# Design review: a minibinder against ribosomal protein bL9

The target is bL9, a protein of the large ribosomal subunit, from Spiroplasma. The sequence used here may cover just one domain.

Target sequence: MKVILLNEVKNLGKINQVVEVSDGYAKNYLFPNKLAVSATEDALKVNKKIKADEKEMALEKIKYYQSIKSDLEKLTLEFYLNSKDGKVANAISAKQICAYLHFNFGIELDKHKFVNFKPIKALGTTEVTVKLYSDVLAKFKIKVSEK

The site combines a helical stretch of the target (K95, Q96, A99, Y100, H102, F103 and N104), a strand running from E78 to L81, and the loop residues N82, N90, A91, I92 and K147. The binder is a helical miniprotein of 94 residues.

Starting binder sequence: MEEKLKKLKEELLEYIRVGGSDPESEETKKKYMEIVKKLREITQELDLTDEQKEKIKKELRKAEEAAENGEDGDGVMIELLLKTFELIMEFLAQ

Modelled complex:
């Protein structure tokens, strides 16, 4: 018989998945433990709507972060370091970059979204990478000049 | 007032780009404290409740203490300035 899972069940499937099982397995294990419901016509219609809504929400999230990616990839952010005797004393941190993006552009990034970031201690232009969402990566430039 | 807030935002942006990378320099400390002073002055001039003004003053005291103690691990001084400015803007948007 076909059932709709209410929870992840090991070796069977994930929440909201429709699976075929033996009648005994459904009646003696899945239903009593509230792990599934019978796949009636009404239950399948509700499940289909839930899956469609989840897919739509995921697509909207991807579209949102792709828009942010597009905005970020147009940017070259300019920061400054002080030097003493030709040596750079400090570094540009992920927090400074995030603060500037938030305050000037309204772009909210967590410093943990940076990919392999190290504080920038060299003058010139460096490319930084952020993982905005799932498979959405953005690369933008940091220009560091001497104050 | 609107012009004053615009100028202060521009000073905060400059502090983030320059001062935040070298918080120990005399120039940076002076700029930081100038911004704190301007935030305090604007707070007094704004038509905010006494409760709102006190919340902003509490953040300003934290910002002053951070500068006095030389605390700037992970951009604490930047965070305190931005939190204070954002709090002001939040209250104005009500």
């Amino acid at each position: 018989m076909k059932v709709i899972l209410l929870n992840e069940v090991k070796n069977l499937g994930k929440i909201n998945q429709v699976v075929e099982v033996s009648d005994g397995y459904a009646k003696n294990y899945l239903f009593p433990n509230k792990l599934a419901v019978s796949a009636t016509e009404d239950a399948l219609k509700v499940n289909k709507k839930i899956k469609a809504d989840e897919k739509e929400m995921a697509l909207e999230k991807i579209k949102y972060y792709q828009s942010i990616k597009s905005d970020l990839e147009k940017l070259t952010l300019e920061f400054y370091l002080n030097s003493k005797d030709g040596k750079v004393a400090n570094a540009i941190s992920a927090k400074q970059i995030c603060a500037y993006l938030h305050f000037n552009f309204g772009i909210e990034l967590d410093k943990h979204k940076f990919v392999n970031f190290k504080p920038i201690k060299a003058l010139g232009t460096t490319e930084v990478t952020v993982k905005l969402y799932s498979d959405v990566l953005a690369k933008f430039k940091i220009k560091v000049s001497e104050k | 007032m609107e012009e004053k807030l615009k100028k202060l935002k521009e000073e905060l942006l400059e502090y983030i780009r320059v001062g935040g990378s070298d918080p120990e320099s005399e120039e940076t400390k002076k700029k930081y404290m100038e911004i704190v002073k301007k935030l305090r002055e604007i707070t007094q001039e704004l038509d905010l409740t006494d409760e709102q003004k006190e919340k902003i003053k509490k953040e300003l005291r934290k910002a002053e203490e951070a500068a006095e103690n030389g605390e700037d691990g992970d951009g604490v001084m930047i965070e305190l300035l931005l939190k204070t400015f954002e709090l002001i803007m939040e209250f104005l948007a009500q």

All structures and all effects on binding are computed rather than measured, with each verdict resting on how a predictive model rates the interface. Every mutant is built from, and compared with, the best design so far, called the incumbent.

## 1. R17E

R17, in binder helix 1, lies against target Y80 and Y100 and shares a backbone-to-backbone hydrogen bond with Y80. Checked in silico, R17E looks like a downgrade, and the starting design stays.

The mutant cannot be placed reliably on the target, so its contacts are unknown. Glutamate may cover the tyrosines less well than the long stem of arginine, and its charge may be unwelcome near target E78.

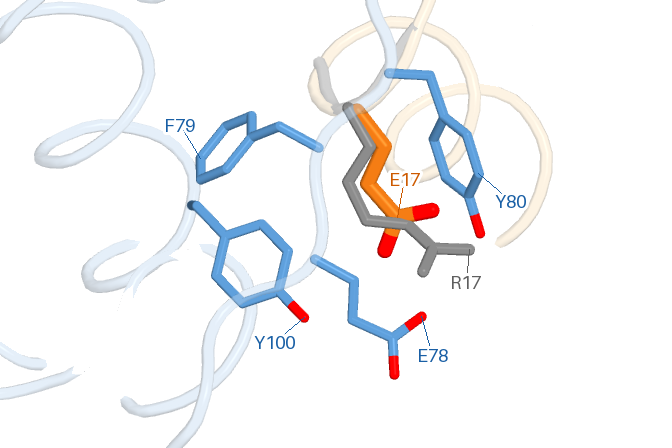
Binder mutation R17E, with the old side chain in gray, the new one in orange, and target E78, F79, Y80 and Y100 in blue. In every panel, a dashed line is a polar contact in that particular model; the description keeps to bonds found in a majority of the models.

## 2. E79Y

E79, in binder helix 4, only grazes target K95. With E79Y, the predicted interaction is severely undermined, and the mutation is dropped.

No dependable binding arrangement emerges. Losing so faint a contact hardly explains the result, though a rigid aromatic ring may be too bulky for this position.

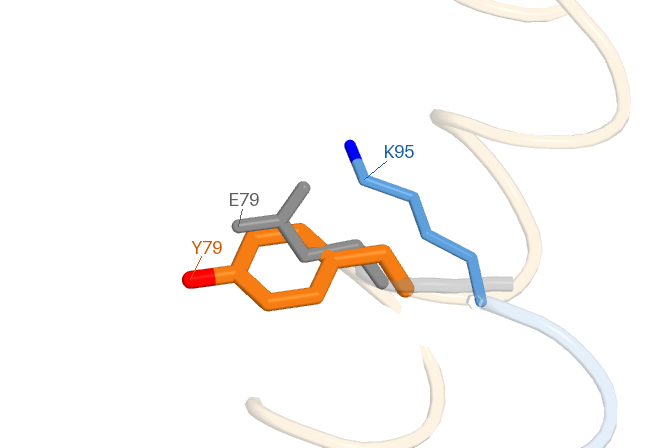
Binder mutation E79Y near target K95, with the mutant laid onto the earlier design's pose.

## 3. G19Y and D74H

G19, in binder helix 1, has no steady contact with the target. D74, in a binder loop, forms a salt bridge with target K111, rests against target K95 and hydrogen-bonds to it through the backbone. The binder bearing G19Y and D74H is predicted to outperform the incumbent by a wide margin, and both mutations are carried forward.

Y19 just brushes target K147, and H74 does the same to K95. The K111 salt bridge is gone, as is the packing of binder I16 against target A99 and of binder R17 against target Y80. These contacts do not explain the gain. Replacing glycine might steady helix 1, but neither mutation is tested alone.

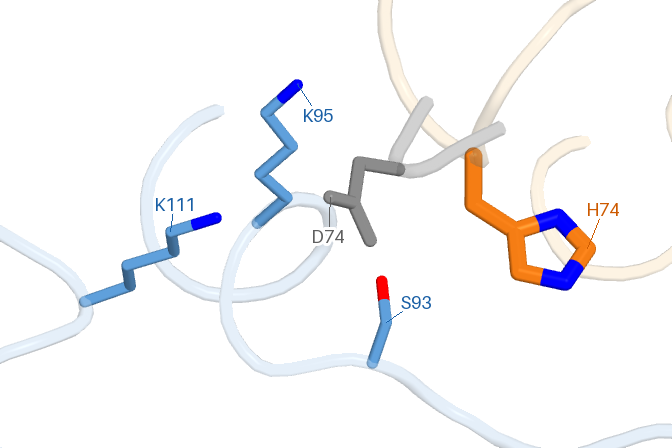
Binder mutation D74H with target S93, K95 and K111.

## 4. K9I

K9, in binder helix 1, leans against target F103. In silico, K9I looks like a major downgrade and is not kept.

The model finds no convincing placement for this mutant. Lysine can lay its flexible hydrocarbon stem on an aromatic ring while keeping its charged tip in water. Isoleucine is shorter and wholly nonpolar, and probably cannot fill both roles.

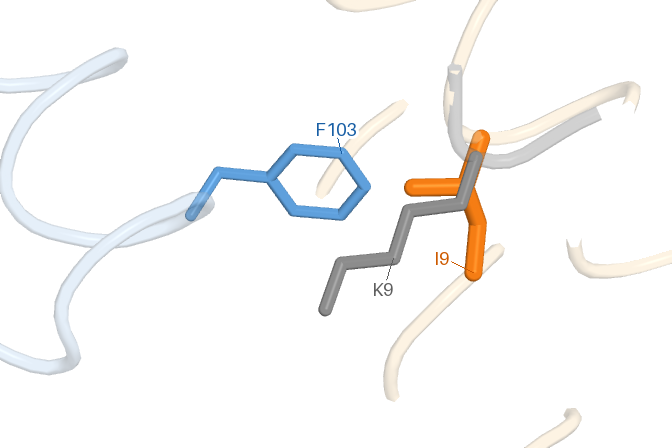
Binder mutation K9I beside target F103, superimposed on the earlier design's pose.

## 5. R17S and E27W

Binder R17 now contacts target E78, F79 and Y100, alongside its backbone bond to Y80. E27, in binder helix 2, forms a salt bridge with target K147. Due to R17S and E27W, the modelled interaction is greatly weakened, so the incumbent stands.

The bound arrangement becomes uncertain. Serine lacks the reach of arginine and tryptophan cannot form a salt bridge, so either mutation, or both, could be responsible.

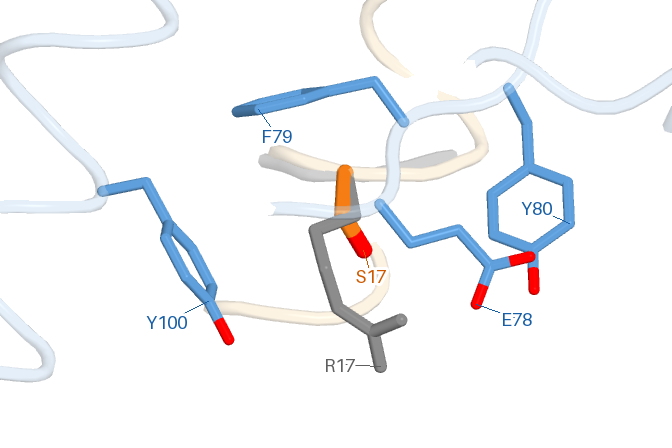
Binder mutation R17S with target E78, F79, Y80 and Y100, overlaid on the earlier design's pose.

## 6. S21G

S21, in the loop after binder helix 1, hydrogen-bonds to the backbone of target Y80. The binder bearing S21G is predicted to underperform the incumbent, and serine stays.

G21 makes only glancing contact with target Y80, L81, N90, A91, I92 and Q96. The serine hydroxyl probably pins the loop to the target strand, whereas glycine removes that link and adds flexibility.

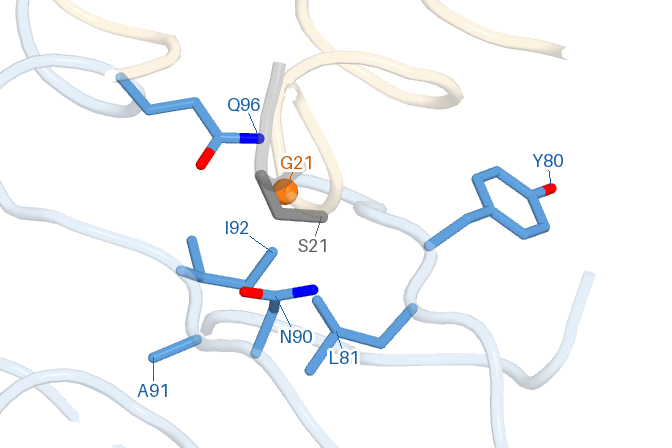
Binder mutation S21G among target Y80, L81, N90, A91, I92 and Q96.

## 7. R17K and D22N

Binder R17 lies across target E78, F79 and Y100, while binder loop residue D22 touches target N90 and hydrogen-bonds to it. Checked computationally, R17K with D22N looks like a step down, and neither is kept.

K17 retains the backbone bond to target Y80 and contacts E78, Y80 and Y100, but no longer F79. N22 only skims target N82 and N90. A neutral amide may be a poorer partner for N90 than a carboxylate, although the change at position 17 could also contribute.

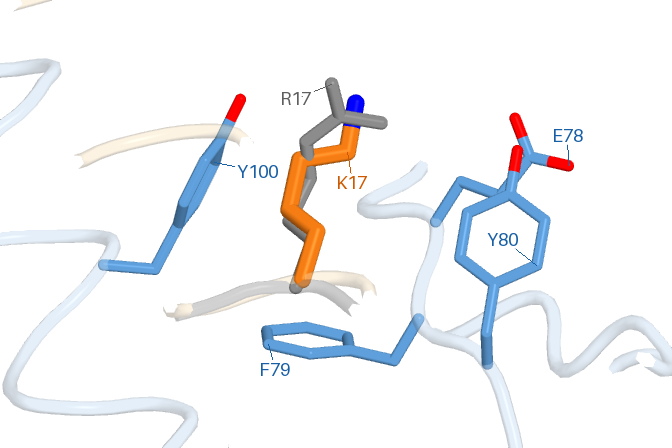
Binder mutation R17K with target E78, F79, Y80 and Y100.

## 8. V18E

V18, in binder helix 1, nestles against target Y80 and K147. With V18E, the computed interaction is badly undermined, and valine remains.

The mutant has no trustworthy bound structure. Although a target lysine is close by, this position seems to need nonpolar contact with the tyrosine ring and lysine stem, where partly burying a carboxylate would be costly.

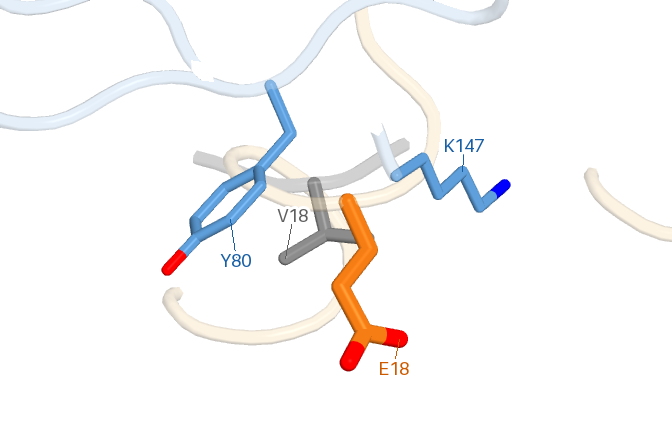
Binder mutation V18E near target Y80 and K147, laid onto the earlier design's pose.

## 9. L12I

L12, in binder helix 1, sits against target F103. The binder bearing L12I is predicted to outperform the incumbent and takes its place.

I12 touches the same ring, so the gain involves no new partner. Moving the side-chain branch closer to the backbone may give a snugger fit around F103 at the same size and hydrophobicity.

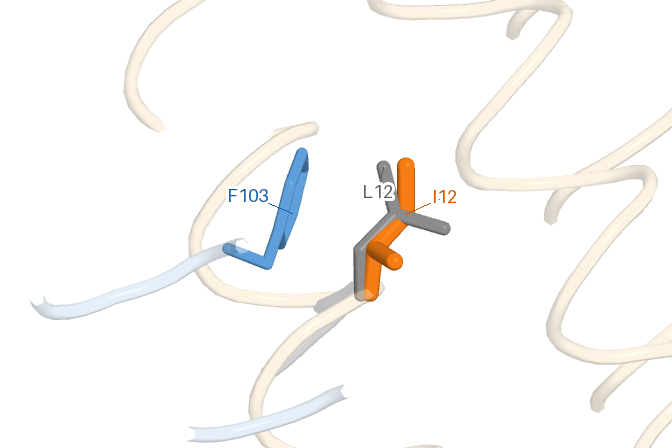
Binder mutation L12I beside target F103.

## 10. L13V

L13, in binder helix 1, reaches target Y100, F103 and N104. In silico, L13V looks like a downgrade, so leucine is retained.

V13 keeps the same partners, and binder R17 gains a salt bridge with target E78. The smaller valine probably fills the space less completely, and it is also less suited to a helix. The added charge pair evidently does not compensate.

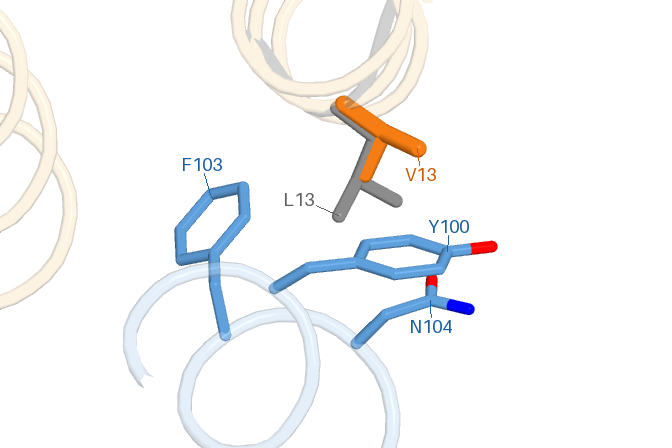
Binder mutation L13V with target Y100, F103 and N104.

## 11. L82I

L82, in binder helix 4, presses against target A99 and F103. Due to L82I, the predicted interaction is reinforced, and this mutant becomes the incumbent.

I82 keeps both partners, while binder K9 gains a hydrogen bond to the backbone of target F103. The altered shape may let helices 1 and 4 settle more closely around that residue.

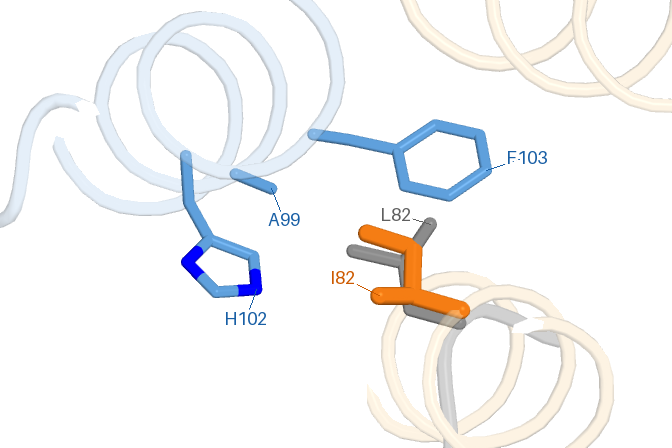
Binder mutation L82I with target A99, H102 and F103.

## 12. R17G

In this incumbent, binder R17 rests on target F79 and Y100 and keeps its backbone bond to Y80. The binder bearing R17G is expected to fall short of the incumbent and is set aside.

G17 preserves the backbone bond but loses the aromatic contacts, while binder I16 regains contact with target A99. This suggests that the side chain at position 17 matters in its own right, although glycine may also loosen the helix.

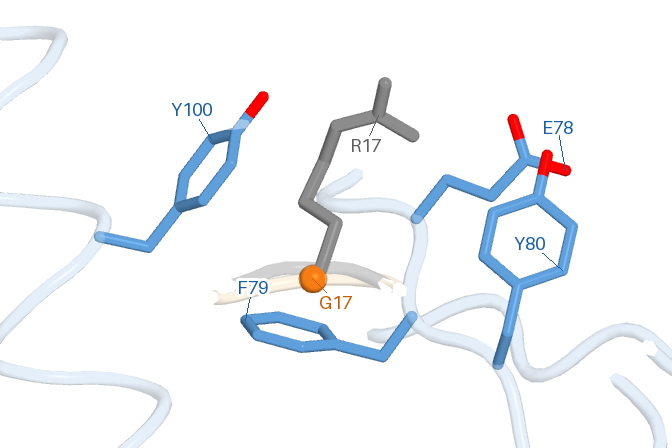
Binder mutation R17G with target E78, F79, Y80 and Y100.

## 13. V18L and E79I

Binder V18 contacts target Y80 and K147, and binder E79 now lies along target K95 and forms a salt bridge with it. Checked in silico, V18L with E79I looks like a wash, and the incumbent stays.

L18 still meets Y80 and hydrogen-bonds to K147 through its backbone. I79 scarcely reaches K95, and binder I16 loses contact with target F103. A larger nonpolar residue at 18 and the loss of the salt bridge both seem tolerable, unless opposing effects cancel.

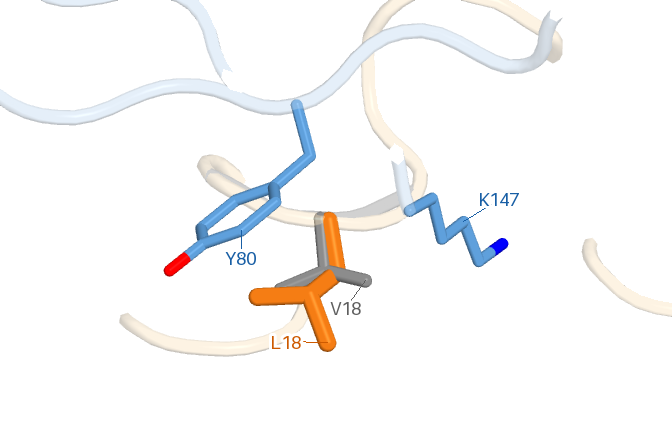
Binder mutation V18L beside target Y80 and K147.

## 14. I16L and V18N

I16, in binder helix 1, fits against target Y100 and F103, and its backbone hydrogen-bonds to Q96. Binder V18 touches target Y80 and K147. With I16L and V18N, the modelled interaction is weakened, and both are dropped.

L16 keeps those contacts and adds target A99. N18 stays against Y80 and bonds to K147 through its backbone, while binder R17 shifts its packing from target F79 to Y80. A polar residue at 18 is a plausible cause, in line with V18E, but I16L cannot be excluded.

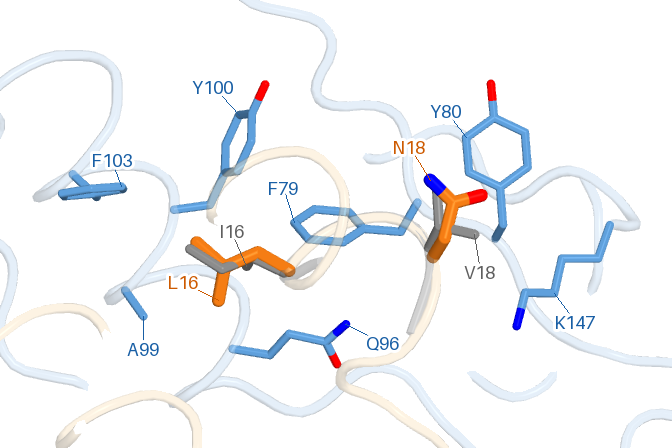
Binder mutations I16L and V18N with target F79, Y80, Q96, A99, Y100, F103 and K147.

## 15. E79D

Binder E79 engages target K95 through both packing and a salt bridge. The binder bearing E79D is predicted to perform like the incumbent, which is retained.

The shorter D79 keeps the salt bridge and gives up the packing. Close side-chain contact with K95 therefore appears to add little at this position.

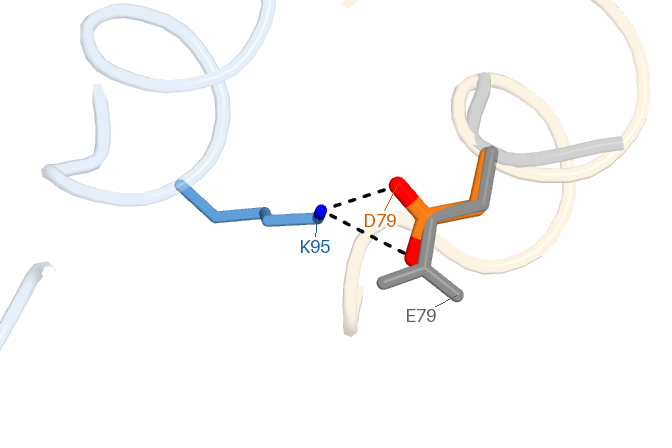
Binder mutation E79D beside target K95.

## 16. K9F

Binder K9 now both lies against target F103 and hydrogen-bonds to its backbone. Computationally, K9F looks like a steep downgrade, and lysine stays.

F9 still touches F103 but cannot make the hydrogen bond. That loss may be only part of the reason, since K9I fares badly in a design that lacks the bond. Both results suggest a preference for a flexible side chain with a polar tip.

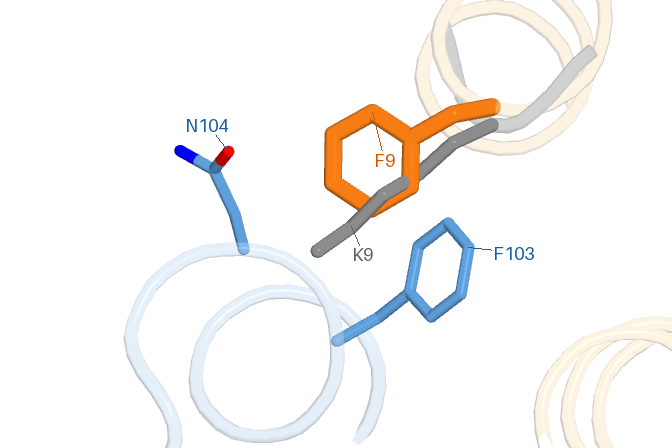
Binder mutation K9F with target F103 and N104.

## 17. G75Q and F85M

G75, in a binder loop, lightly brushes target K95, and F85, in binder helix 4, meets target F103. With G75Q and F85M, the predicted interaction is essentially undisturbed, and neither is adopted.

The Q75 backbone hydrogen-bonds to K95, and M85 maintains contact with F103. Binder K9 loses its hydrogen bond to F103, and binder I16 its packing there. Methionine seems able to stand in for the aromatic ring, though the new loop bond could be masking a cost.

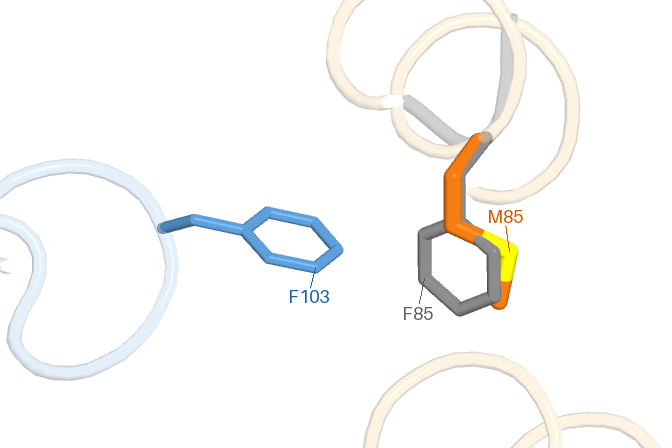
Binder mutation F85M beside target F103.

## 18. R17L and G75Y

Binder R17 covers target F79 and Y100 and bonds to the Y80 backbone, while binder G75 has only marginal contact with target K95. The binder bearing R17L and G75Y is expected to roughly match the incumbent, which stays in place.

L17 reproduces the contacts of arginine, and Y75 settles against K95. Binder V18 gains a backbone hydrogen bond to target K147, and binder E79 loses its salt bridge with K95. Nonpolar reach may matter more than positive charge at position 17, although Y75 could be compensating.

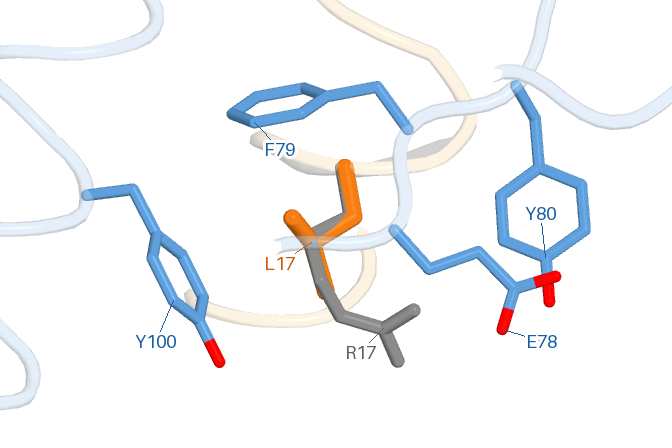
Binder mutation R17L with target E78, F79, Y80 and Y100.

## The resulting design

The best design overall carries L12I, G19Y, D74H and L82I. It is predicted to bind far better than the starting design, and its interface is modelled with confidence. In this structure, binder Y19 rests against target K147, and the backbone of binder H74 hydrogen-bonds to target K95.

Final binder sequence: MEEKLKKLKEEILEYIRVYGSDPESEETKKKYMEIVKKLREITQELDLTDEQKEKIKKELRKAEEAAENGEDGHGVMIELLIKTFELIMEFLAQ

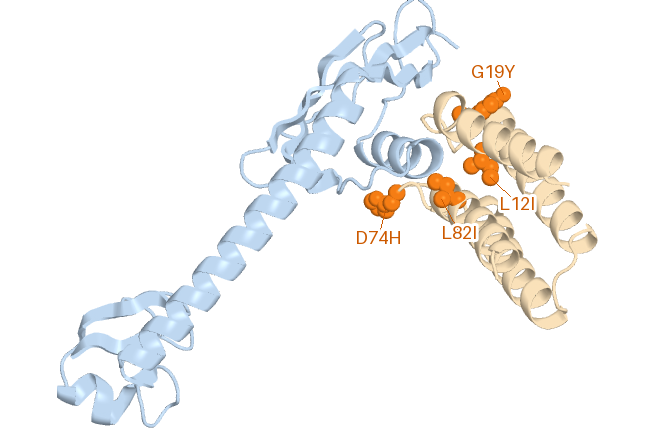
The whole final complex, with the target in pale blue, the binder in pale orange, and side chains that differ from the start as orange spheres.

## What this target wants from a binder

The predictions favor a closely fitted nonpolar surface around target F103 and its neighbors A99 and Y100, built from binder positions 12, 13, 16, 82 and 85. Shape matters here: isoleucine is preferred to leucine at 12 and 82, and leucine to valine at 13. At binder position 9, lysine is strongly favored over isoleucine or phenylalanine.

Along the target strand, the favored binder has a backbone hydrogen bond from position 17 to target Y80, with a side chain long enough to cover target F79 and Y100. It also has a nonpolar residue at 18, a hydrogen-bonding serine at 21 and, less certainly, aspartate at 22. Binder Y19 and H74 are strongly favored as a pair, though their separate contributions are unknown.

The binder positions facing target K95 allow some variation: 79 accepts aspartate and, in double mutants, 79 accepts isoleucine and 75 accepts glutamine or tyrosine. The predictions argue against tyrosine at 79, glutamate at 17 or 18, glycine at 17 or 21, and swapping the lysine at 9 for a nonpolar side chain.